The binder covers a patch of β-strands on a bacterial CENP-V/GFA domain-containing protein, together with the short helices and loops beside them. This surface offers hydrophobic side chains, exposed backbone groups and a few charged residues.

Target sequence: MYDGSCLCQKVKYTLLSEPGDFGYCHCISCRKASGSAHGANAPVNRQHFVLTAGKEVLREFESSPGMFRAFCSHCGSPIYAWRTEHPEVLGIRLGTLDTPLHKTAREHRFVAEKASWESIEDRLPQYSQASTAK

Starting minibinder, 94 residues: QSLLERLKEMSEEEAMEELEKEYEKMAEEHEEFDKERWKEAFEEARKKGLSKREVAIIFIPILKNANEASRTVLSMPVEELVRLLLMLKKNYFQ

Modelled complex:
């Protein structure tokens, strides 16, 4: 079980399963949504996401057609995102986890959109677009 | 003061009364909510050592906070609800 919260602690959630494998997404949308060099988001089945506080401040923004990003409207913390093409999956913003996660990123995606001020120093695979691995 | 902190100040009778109000609200608002399933999970958790007060304090925030992202909790099988209760008891009352 994994607990998470926003910066102001008004939004709280519990995950009934471990977040899945993930990579760092360097696309412009992920950089702007996180306010950082990349997004660090891991998939969780929607059925395993339980909101325990903060319904009144949790808002969704459709950042592009069919792409929804949820955040705390009081403090701005991003919480999760999802796509209408795969509505059963939530992308959890791993920076909001309070429970330690003992897996690490597997790859960098969309490095063609990498921030000019970011230097990737690890040896993880880098993909200019989405990973093609299945 | 968070909702959980306020709930922890309630007596067992007050918490059970509040839980019943949430059951009625969810039954009116959501077809997928089956009050009897949640009551069964309540009783199974009681058999596993949770007090009435503990189950109520855990269930109330879940019901109050169900949204589009977490609505599937309203239709969870009894076994999954009991697992959720046991996991959250450890977090809330440790």
């Amino acid at each position: 079980m994994y607990d998470g919260s926003c910066l102001c602690q008004k939004v709280k959630y519990t995950l009934l399963s471990e977040p899945g494998d993930f990579g760092y997404c360097h696309c412009i949308s992920c950089r702007k949504a996180s306010g950082s060099a990349h997004g660090a988001n891991a998939p969780v089945n929607r059925q395993h996401f339980v909101l325990t506080a903060g319904k009144e401040v949790l808002r969704e923004f459709e950042s592009s057609p069919g792409m929804f990003r949820a955040f705390c409207s009081h403090c701005g913390s991003p919480i999760y995102a999802w796509r209408t093409e795969h509505p059963e999956v939530l992308g959890i913003r791993l920076g909001t986890l309070d429970t330690p996660l003992h897996k690490t990123a597997r790859e960098h995606r969309f490095v063609a959109e990498k921030a000019s001020w970011e230097s990737i120093e690890d040896r993880l695979p880098q993909y200019s677009q989405a990973s093609t691995a299945k | 003061q968070s909702l959980l902190e306020r709930l922890k100040e309630m007596s067992e009778e007050e918490a059970m009364e509040e839980l019943e109000k949430e059951y009625e609200k969810m039954a009116e608002e959501h077809e997928e909510f089956d009050k009897e399933r949640w009551k069964e999970a309540f009783e199974e958790a009681r058999k596993k050592g949770l007090s009435k007060r503990e189950v109520a304090i855990i269930f109330i925030p879940i019901l109050k906070n169900a949204n589009e992202a977490s609505r599937t909790v309203l239709s969870m099988p009894v076994e999954e609800l009991v697992r959720l209760l046991l996991m959250l008891k450890k977090n809330y009352f440790q």

All structures here are computer models, and the effects on binding are predicted from their interfaces rather than measured.

In the starting design, the end of binder helix 4 and the following loop run along target residues Phe49 to Lys55. Binder helix 5 meets target Gln47 and Val50, and helix 6 reaches target Met1, Asp3, Thr14 and Leu16. Each round makes one or more mutations in the binder, starting from the baseline, which is the best design so far.

Round 1 tests p.Ala69Asn, whose predicted effect is to reduce binding sharply. Binder Ala69 sits in the loop after helix 4, against target Phe49 and Tyr80. The variant cannot be placed reliably on the target, so its contacts are unknown, but a larger, polar amide plausibly suits this aromatic niche less well than a methyl group.

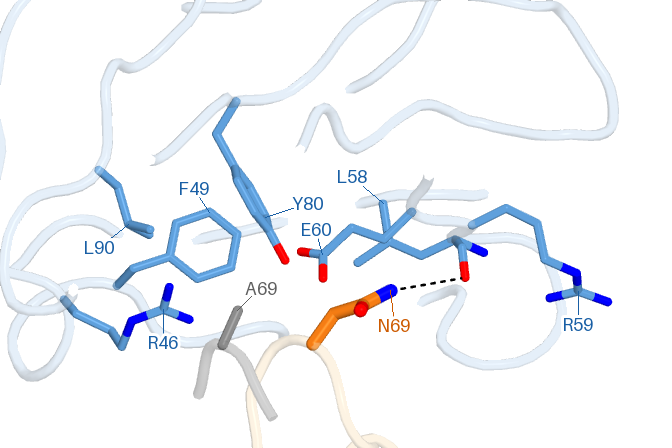
The p.Ala69Asn site, with the old side chain in gray, the new one in orange and target residues, including Phe49, Leu58 and Tyr80, in blue. Each close-up shows one of several predicted models, with close polar atoms joined by dashes; the description keeps to bonds found in a majority of the models.

In round 2, scoring places p.Asn65Glu+p.Met87Ile far below the baseline. Binder Asn65, in helix 4, hydrogen-bonds to the backbone of target Thr52, Gly54 and Lys55, while binder Met87, in helix 6, rests on target Met1 and Leu16. No dependable model of the complex emerges. Glutamate may disrupt those hydrogen bonds, but this round cannot separate the two mutations.

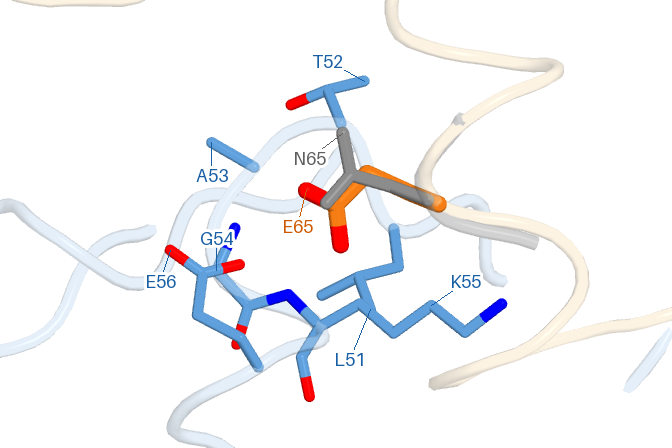
The p.Asn65Glu mutation, overlaid on the earlier design's pose, beside target residues Leu51 to Glu56.

The round 3 mutant, p.Ala66Arg, looks in prediction like a large step backward. Binder Ala66, in the loop, hydrogen-bonds to target Lys55 through its backbone. The mutant's binding mode is uncertain, although a long, positive side chain could crowd the loop and be repelled by that lysine. The starting design remains the baseline.

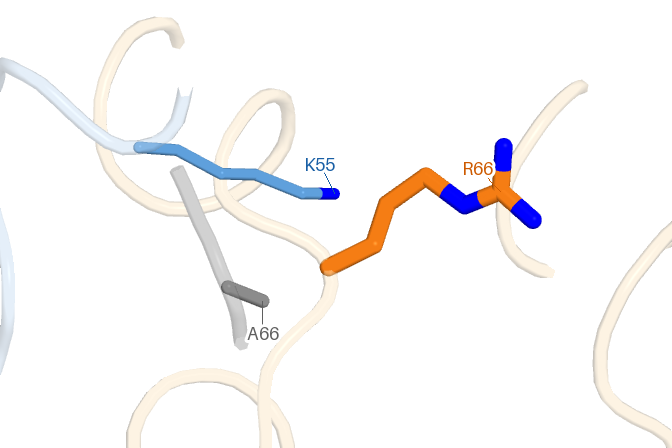
The p.Ala66Arg mutation, overlaid on the earlier design's pose, with target Lys55.

In round 4, the binder with p.Pro61Gln is expected to bind more avidly than the baseline. In binder helix 4, the proline only grazes target Leu51 and Thr52, and the glutamine only grazes Thr52. The binder shifts, however: its Asn67 gains a hydrogen bond to the backbone of target Phe49, and its Glu68 gains packing and a salt bridge with target Arg46. Binder Ile62, Ala69 and Ser70 lose contact with target Val50, Tyr80 and Phe49, respectively. Removing a proline may let the helix and loop settle more favorably. The mutation is carried forward.

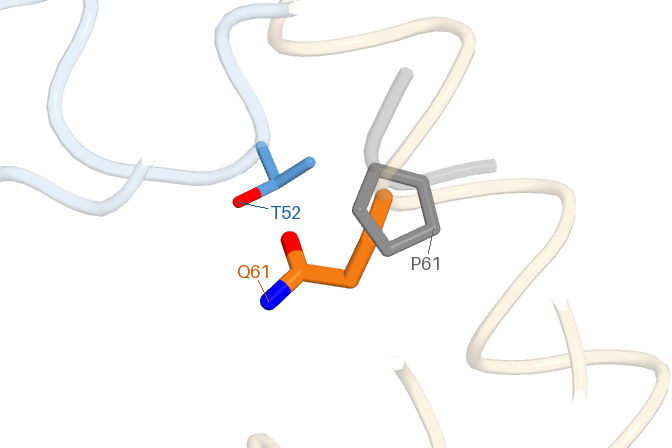
The p.Pro61Gln site with target Thr52.

Round 5 introduces p.Asn91Lys, and its computed effect is to weaken binding greatly. Binder Asn91, in helix 6, hydrogen-bonds to target Asp3. Lysine offers a complementary charge, yet the variant finds no convincing position on the target. The reach and geometry of the short amide may matter more here than charge.

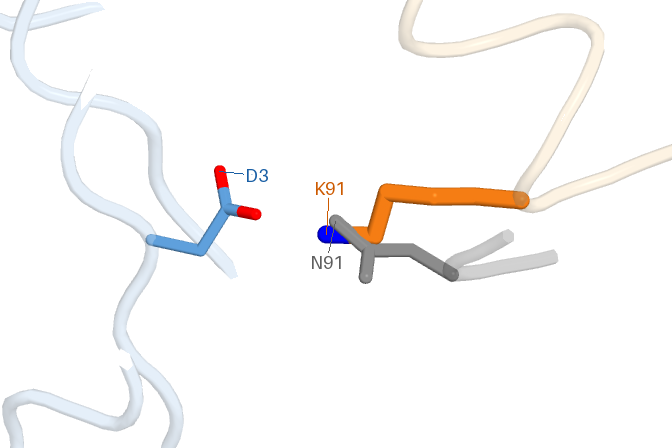
The p.Asn91Lys site with target Asp3.

In round 6, p.Asn65Ser+p.Glu68Asp scores far below the baseline in predicted binding. Both side chains become shorter, and the resulting complex is poorly defined. Serine may fail to span the target backbone from Thr52 to Lys55 as asparagine does, and aspartate may fall short of target Arg46. Either could contribute.

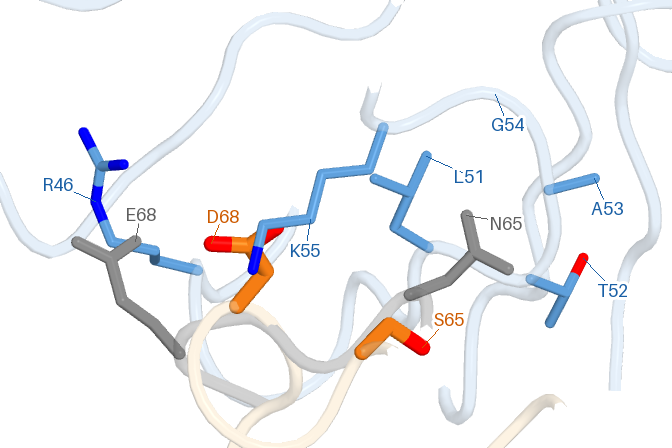
The p.Asn65Ser+p.Glu68Asp variant, overlaid on the earlier design's pose, with target Arg46 and Leu51 to Lys55.

The round 7 mutant, p.Asn65Leu+p.Glu68Gln, looks like a major setback as modelled. Leucine is close to asparagine in size, but its side chain cannot hydrogen-bond to the target backbone. Glutamine keeps the length of glutamate without the charge that pairs with target Arg46. With no trustworthy structure and two changes at once, both explanations remain tentative.

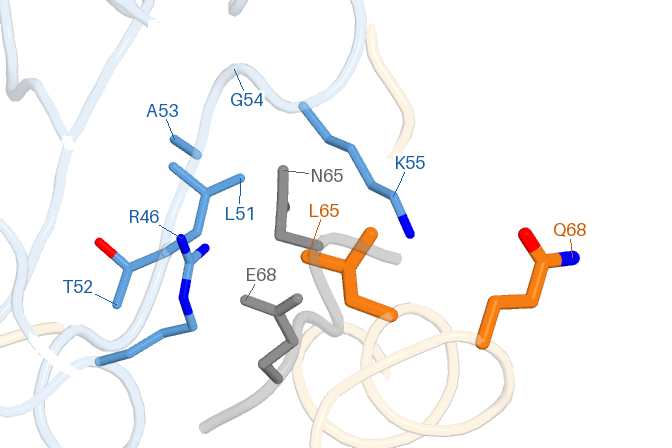
The p.Asn65Leu+p.Glu68Gln variant, overlaid on the earlier design's pose, with target Arg46 and Leu51 to Lys55.

With p.Ala66Gln, in round 8, the binder is predicted to bind less avidly than the baseline. Its placement is too uncertain to tell whether the backbone hydrogen bond to target Lys55 survives. Because glutamine is neutral, charge alone cannot explain both losses at this binder position, and side-chain length is a likelier common factor.

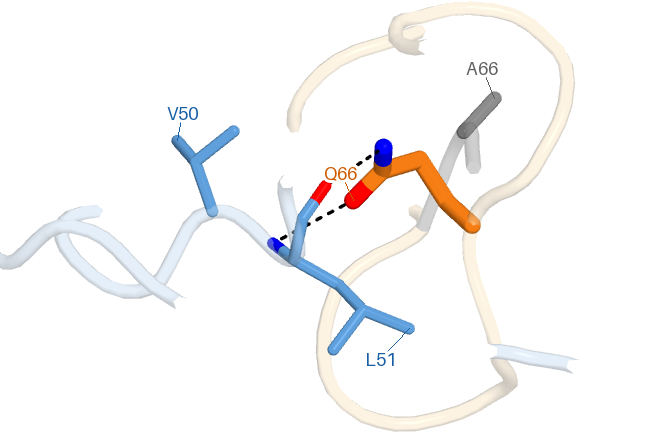
The p.Ala66Gln site with target Val50 and Leu51.

What p.Glu68Asp does alone, in round 9, is reduce predicted binding. Aspartate retains the negative charge but is one methylene shorter, which may put the salt bridge to target Arg46 out of comfortable reach. No reliable model is available to confirm this.

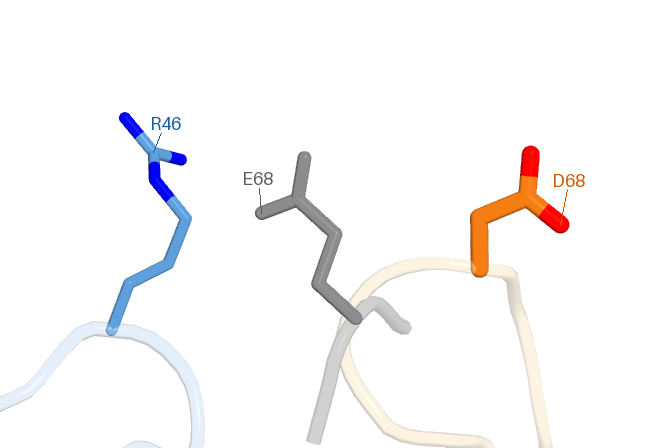
The p.Glu68Asp mutation, overlaid on the earlier design's pose, with target Arg46.

In round 10, the calculation ranks p.Glu68Trp far below the baseline. A bulky, uncharged indole replaces the carboxylate that pairs with target Arg46, and the new contacts cannot be assigned. Losing the charge while crowding the binder loop would account for a larger penalty than aspartate incurs.

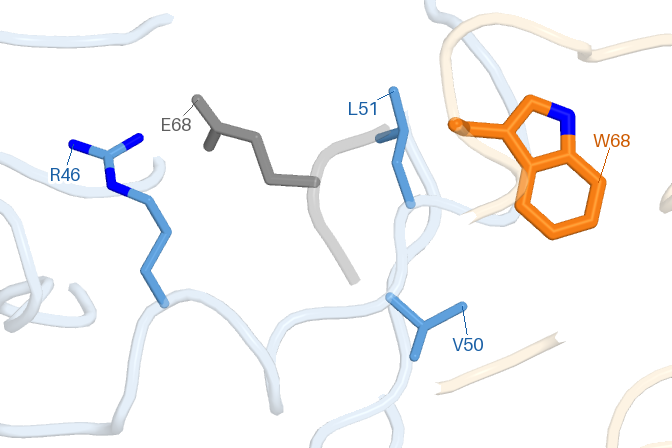
The p.Glu68Trp mutation, overlaid on the earlier design's pose, with target Arg46, Val50 and Leu51.

In round 11, p.Asn65Glu by itself looks like a large step backward in predicted binding, so on this baseline the loss needs no change at binder position 87. The variant has no well-defined binding mode. The asparagine amide can both donate and accept hydrogen bonds, whereas the longer glutamate side chain only accepts them, probably a poor match for the backbone of target Thr52, Gly54 and Lys55.

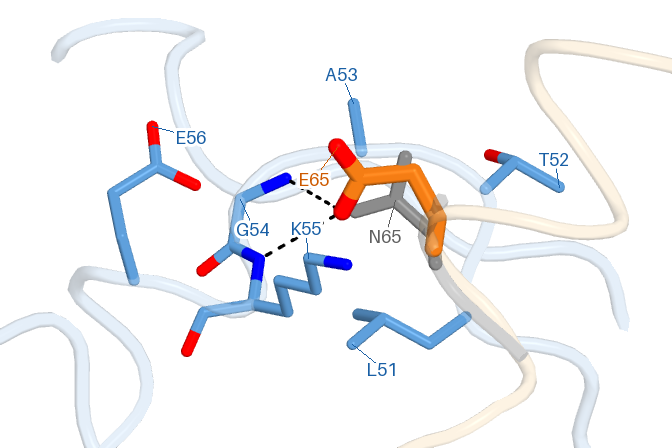
The p.Asn65Glu site with target residues Leu51 to Glu56.

In round 12, the binder with p.Met87His is expected to bind more avidly than the baseline. In the current baseline, binder Met87 lies against target Met1 and Asp3. Histidine keeps both contacts and adds a hydrogen bond to Asp3, which methionine cannot donate. This appears to outweigh the packing lost between binder Thr72 and target Leu16, and between binder Leu84 and target Thr14. The baseline becomes p.Pro61Gln+p.Met87His.

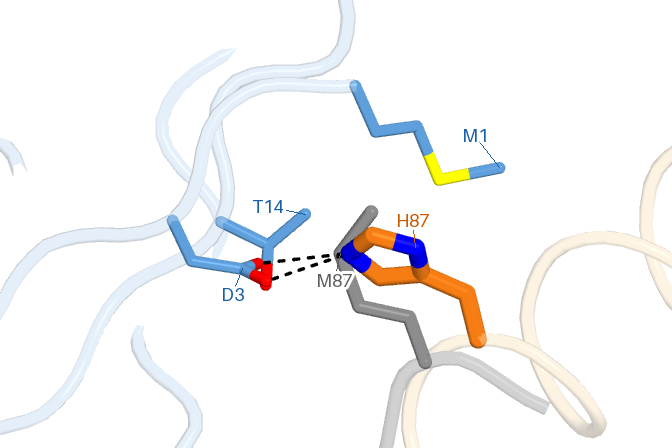
The p.Met87His site with target Met1, Asp3 and Thr14.

Round 13 tests p.Asn65Tyr+p.Ala69Tyr, whose modelled effect is to reduce binding severely. Binder Tyr65 still lies along target Leu51, Thr52, Ala53 and Lys55, but makes none of the asparagine's hydrogen bonds. Binder position 69 exchanges target Gln47 and Val50 for Phe49, Leu51 and Leu58. Binder Ala66 loses its bond to target Lys55, and binder Asn67 parts from target Phe49 and Leu51. New hydrogen bonds from binder Gln61 and Ser70 to the target backbone, and a salt bridge from binder Glu68 to target Lys55, do not compensate. One or both rings seem to displace the loop.

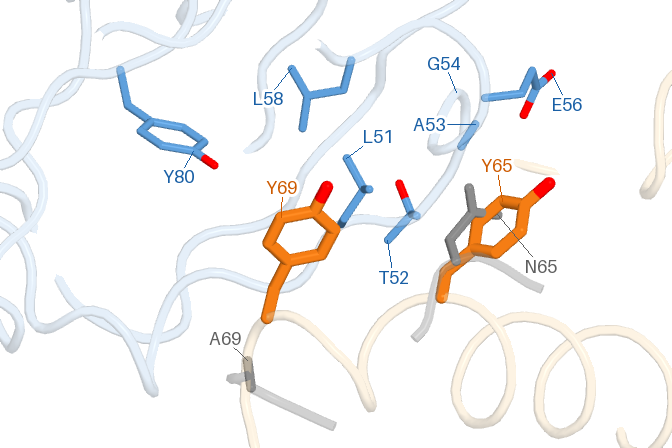
The p.Asn65Tyr+p.Ala69Tyr sites with target residues including Leu51, Thr52, Leu58 and Tyr80.

In round 14, scoring puts p.Asn67Leu far below the baseline. Binder Asn67, in the loop, touches target Leu51 and hydrogen-bonds to the backbone of target Phe49. The leucine variant cannot be positioned with confidence, suggesting that a small polar side chain serves this loop better than added hydrophobic surface.

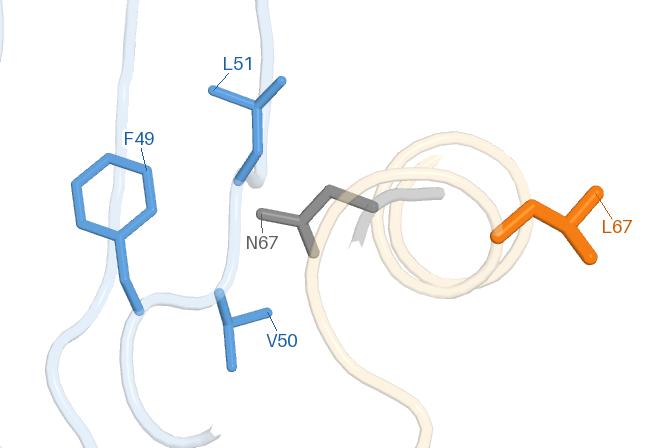
The p.Asn67Leu mutation, overlaid on the earlier design's pose, with target Phe49, Val50 and Leu51.

The round 15 mutant, p.Ala66Ser+p.Thr72Gly, looks in prediction like a large improvement. Binder Ser66 keeps the backbone hydrogen bond to target Lys55. In binder helix 5, glycine gives up the threonine's bond to the backbone of target Gln47 and only brushes that residue. Binder Gln61 gains a bond to the backbone of target Thr52, and binder Ala69 returns to target Phe49 and Tyr80. Meanwhile, binder Asn65 and Glu68 stop packing against target Leu51 and Arg46, respectively, and binder Asn67 loses its bond to target Phe49. The loop may be better seated, but these exchanges do not clearly explain so large a gain, and neither mutation can be credited alone. Both are carried forward.

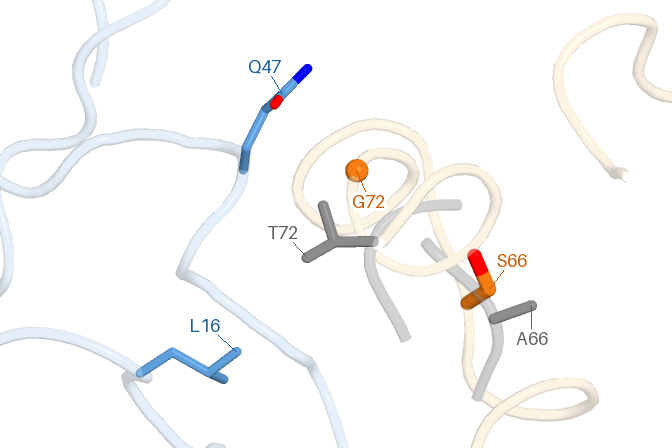
The p.Ala66Ser+p.Thr72Gly variant with target Leu16 and Gln47.

With p.Asn67Glu, in round 16, the binder is predicted to bind far less avidly than the baseline. The side chain leaves target Leu51 for Lys55, and binder Ser66 loses its backbone bond to that lysine, although binder Asn65 regains target Leu51. Attraction between the new carboxylate and the lysine may pull the loop out of register.

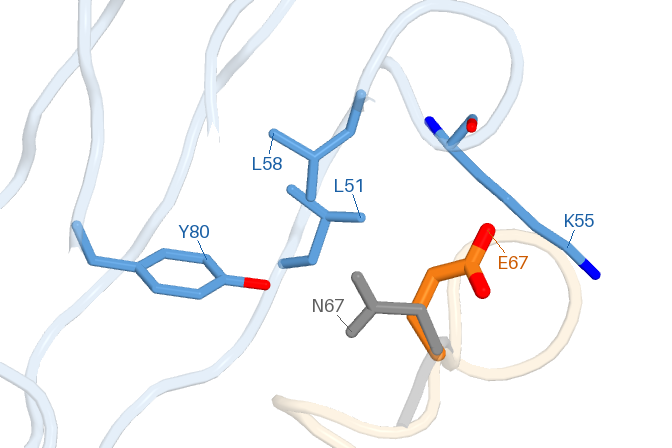
The p.Asn67Glu site with target Leu51, Lys55, Leu58 and Tyr80.

The best design of the series is p.Pro61Gln+p.Ala66Ser+p.Thr72Gly+p.Met87His. It ranks far above the start in predicted binding, and its interface is modelled with confidence.

Final sequence: QSLLERLKEMSEEEAMEELEKEYEKMAEEHEEFDKERWKEAFEEARKKGLSKREVAIIFIQILKNSNEASRGVLSMPVEELVRLLLHLKKNYFQ

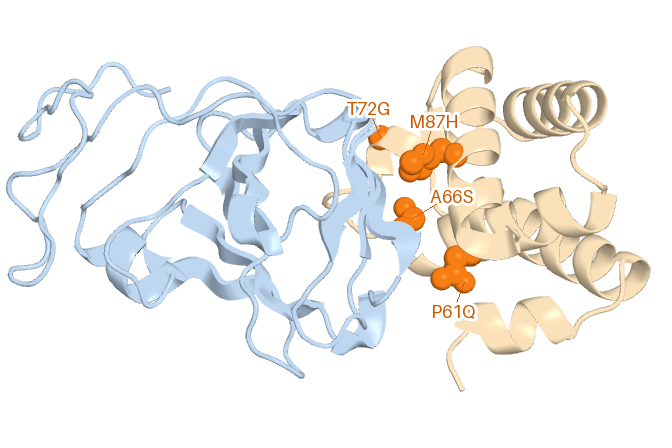
The whole final complex, with the target in pale blue, the binder in pale orange and the side chains that differ from the start as orange spheres.

Against this target, the predictions favor a binder that hydrogen-bonds to the exposed backbone of target Thr52, Gly54 and Lys55. Binder Asn65 is central to this, and every variant replacing it ranks far lower. Glutamine is preferred to proline at binder position 61. In the binder loop, the models favor compact residues: serine or alanine at 66, asparagine at 67 against target Leu51, and alanine at 69 against target Phe49 and Tyr80. Glutamate is preferred at binder position 68, although its contact with target Arg46 is absent from the final interface. Glycine at binder position 72 is supported only in combination with Ser66.

Binder helix 6 is predicted to do best with His87 and Asn91 as hydrogen-bond partners for target Asp3. Binder Ser70, Val73, Met76, Glu80, Arg83, Leu84 and Leu88 supply further packing, notably around target Val50, Leu16 and Met1, but are not varied here. The predictions argue against long or bulky side chains at binder positions 65, 66 and 69, asparagine at 69, leucine or glutamate at 67, aspartate or tryptophan at 68, and lysine at 91. In these models, an opposite charge nearby on the target is not enough to justify replacing a well-placed amide.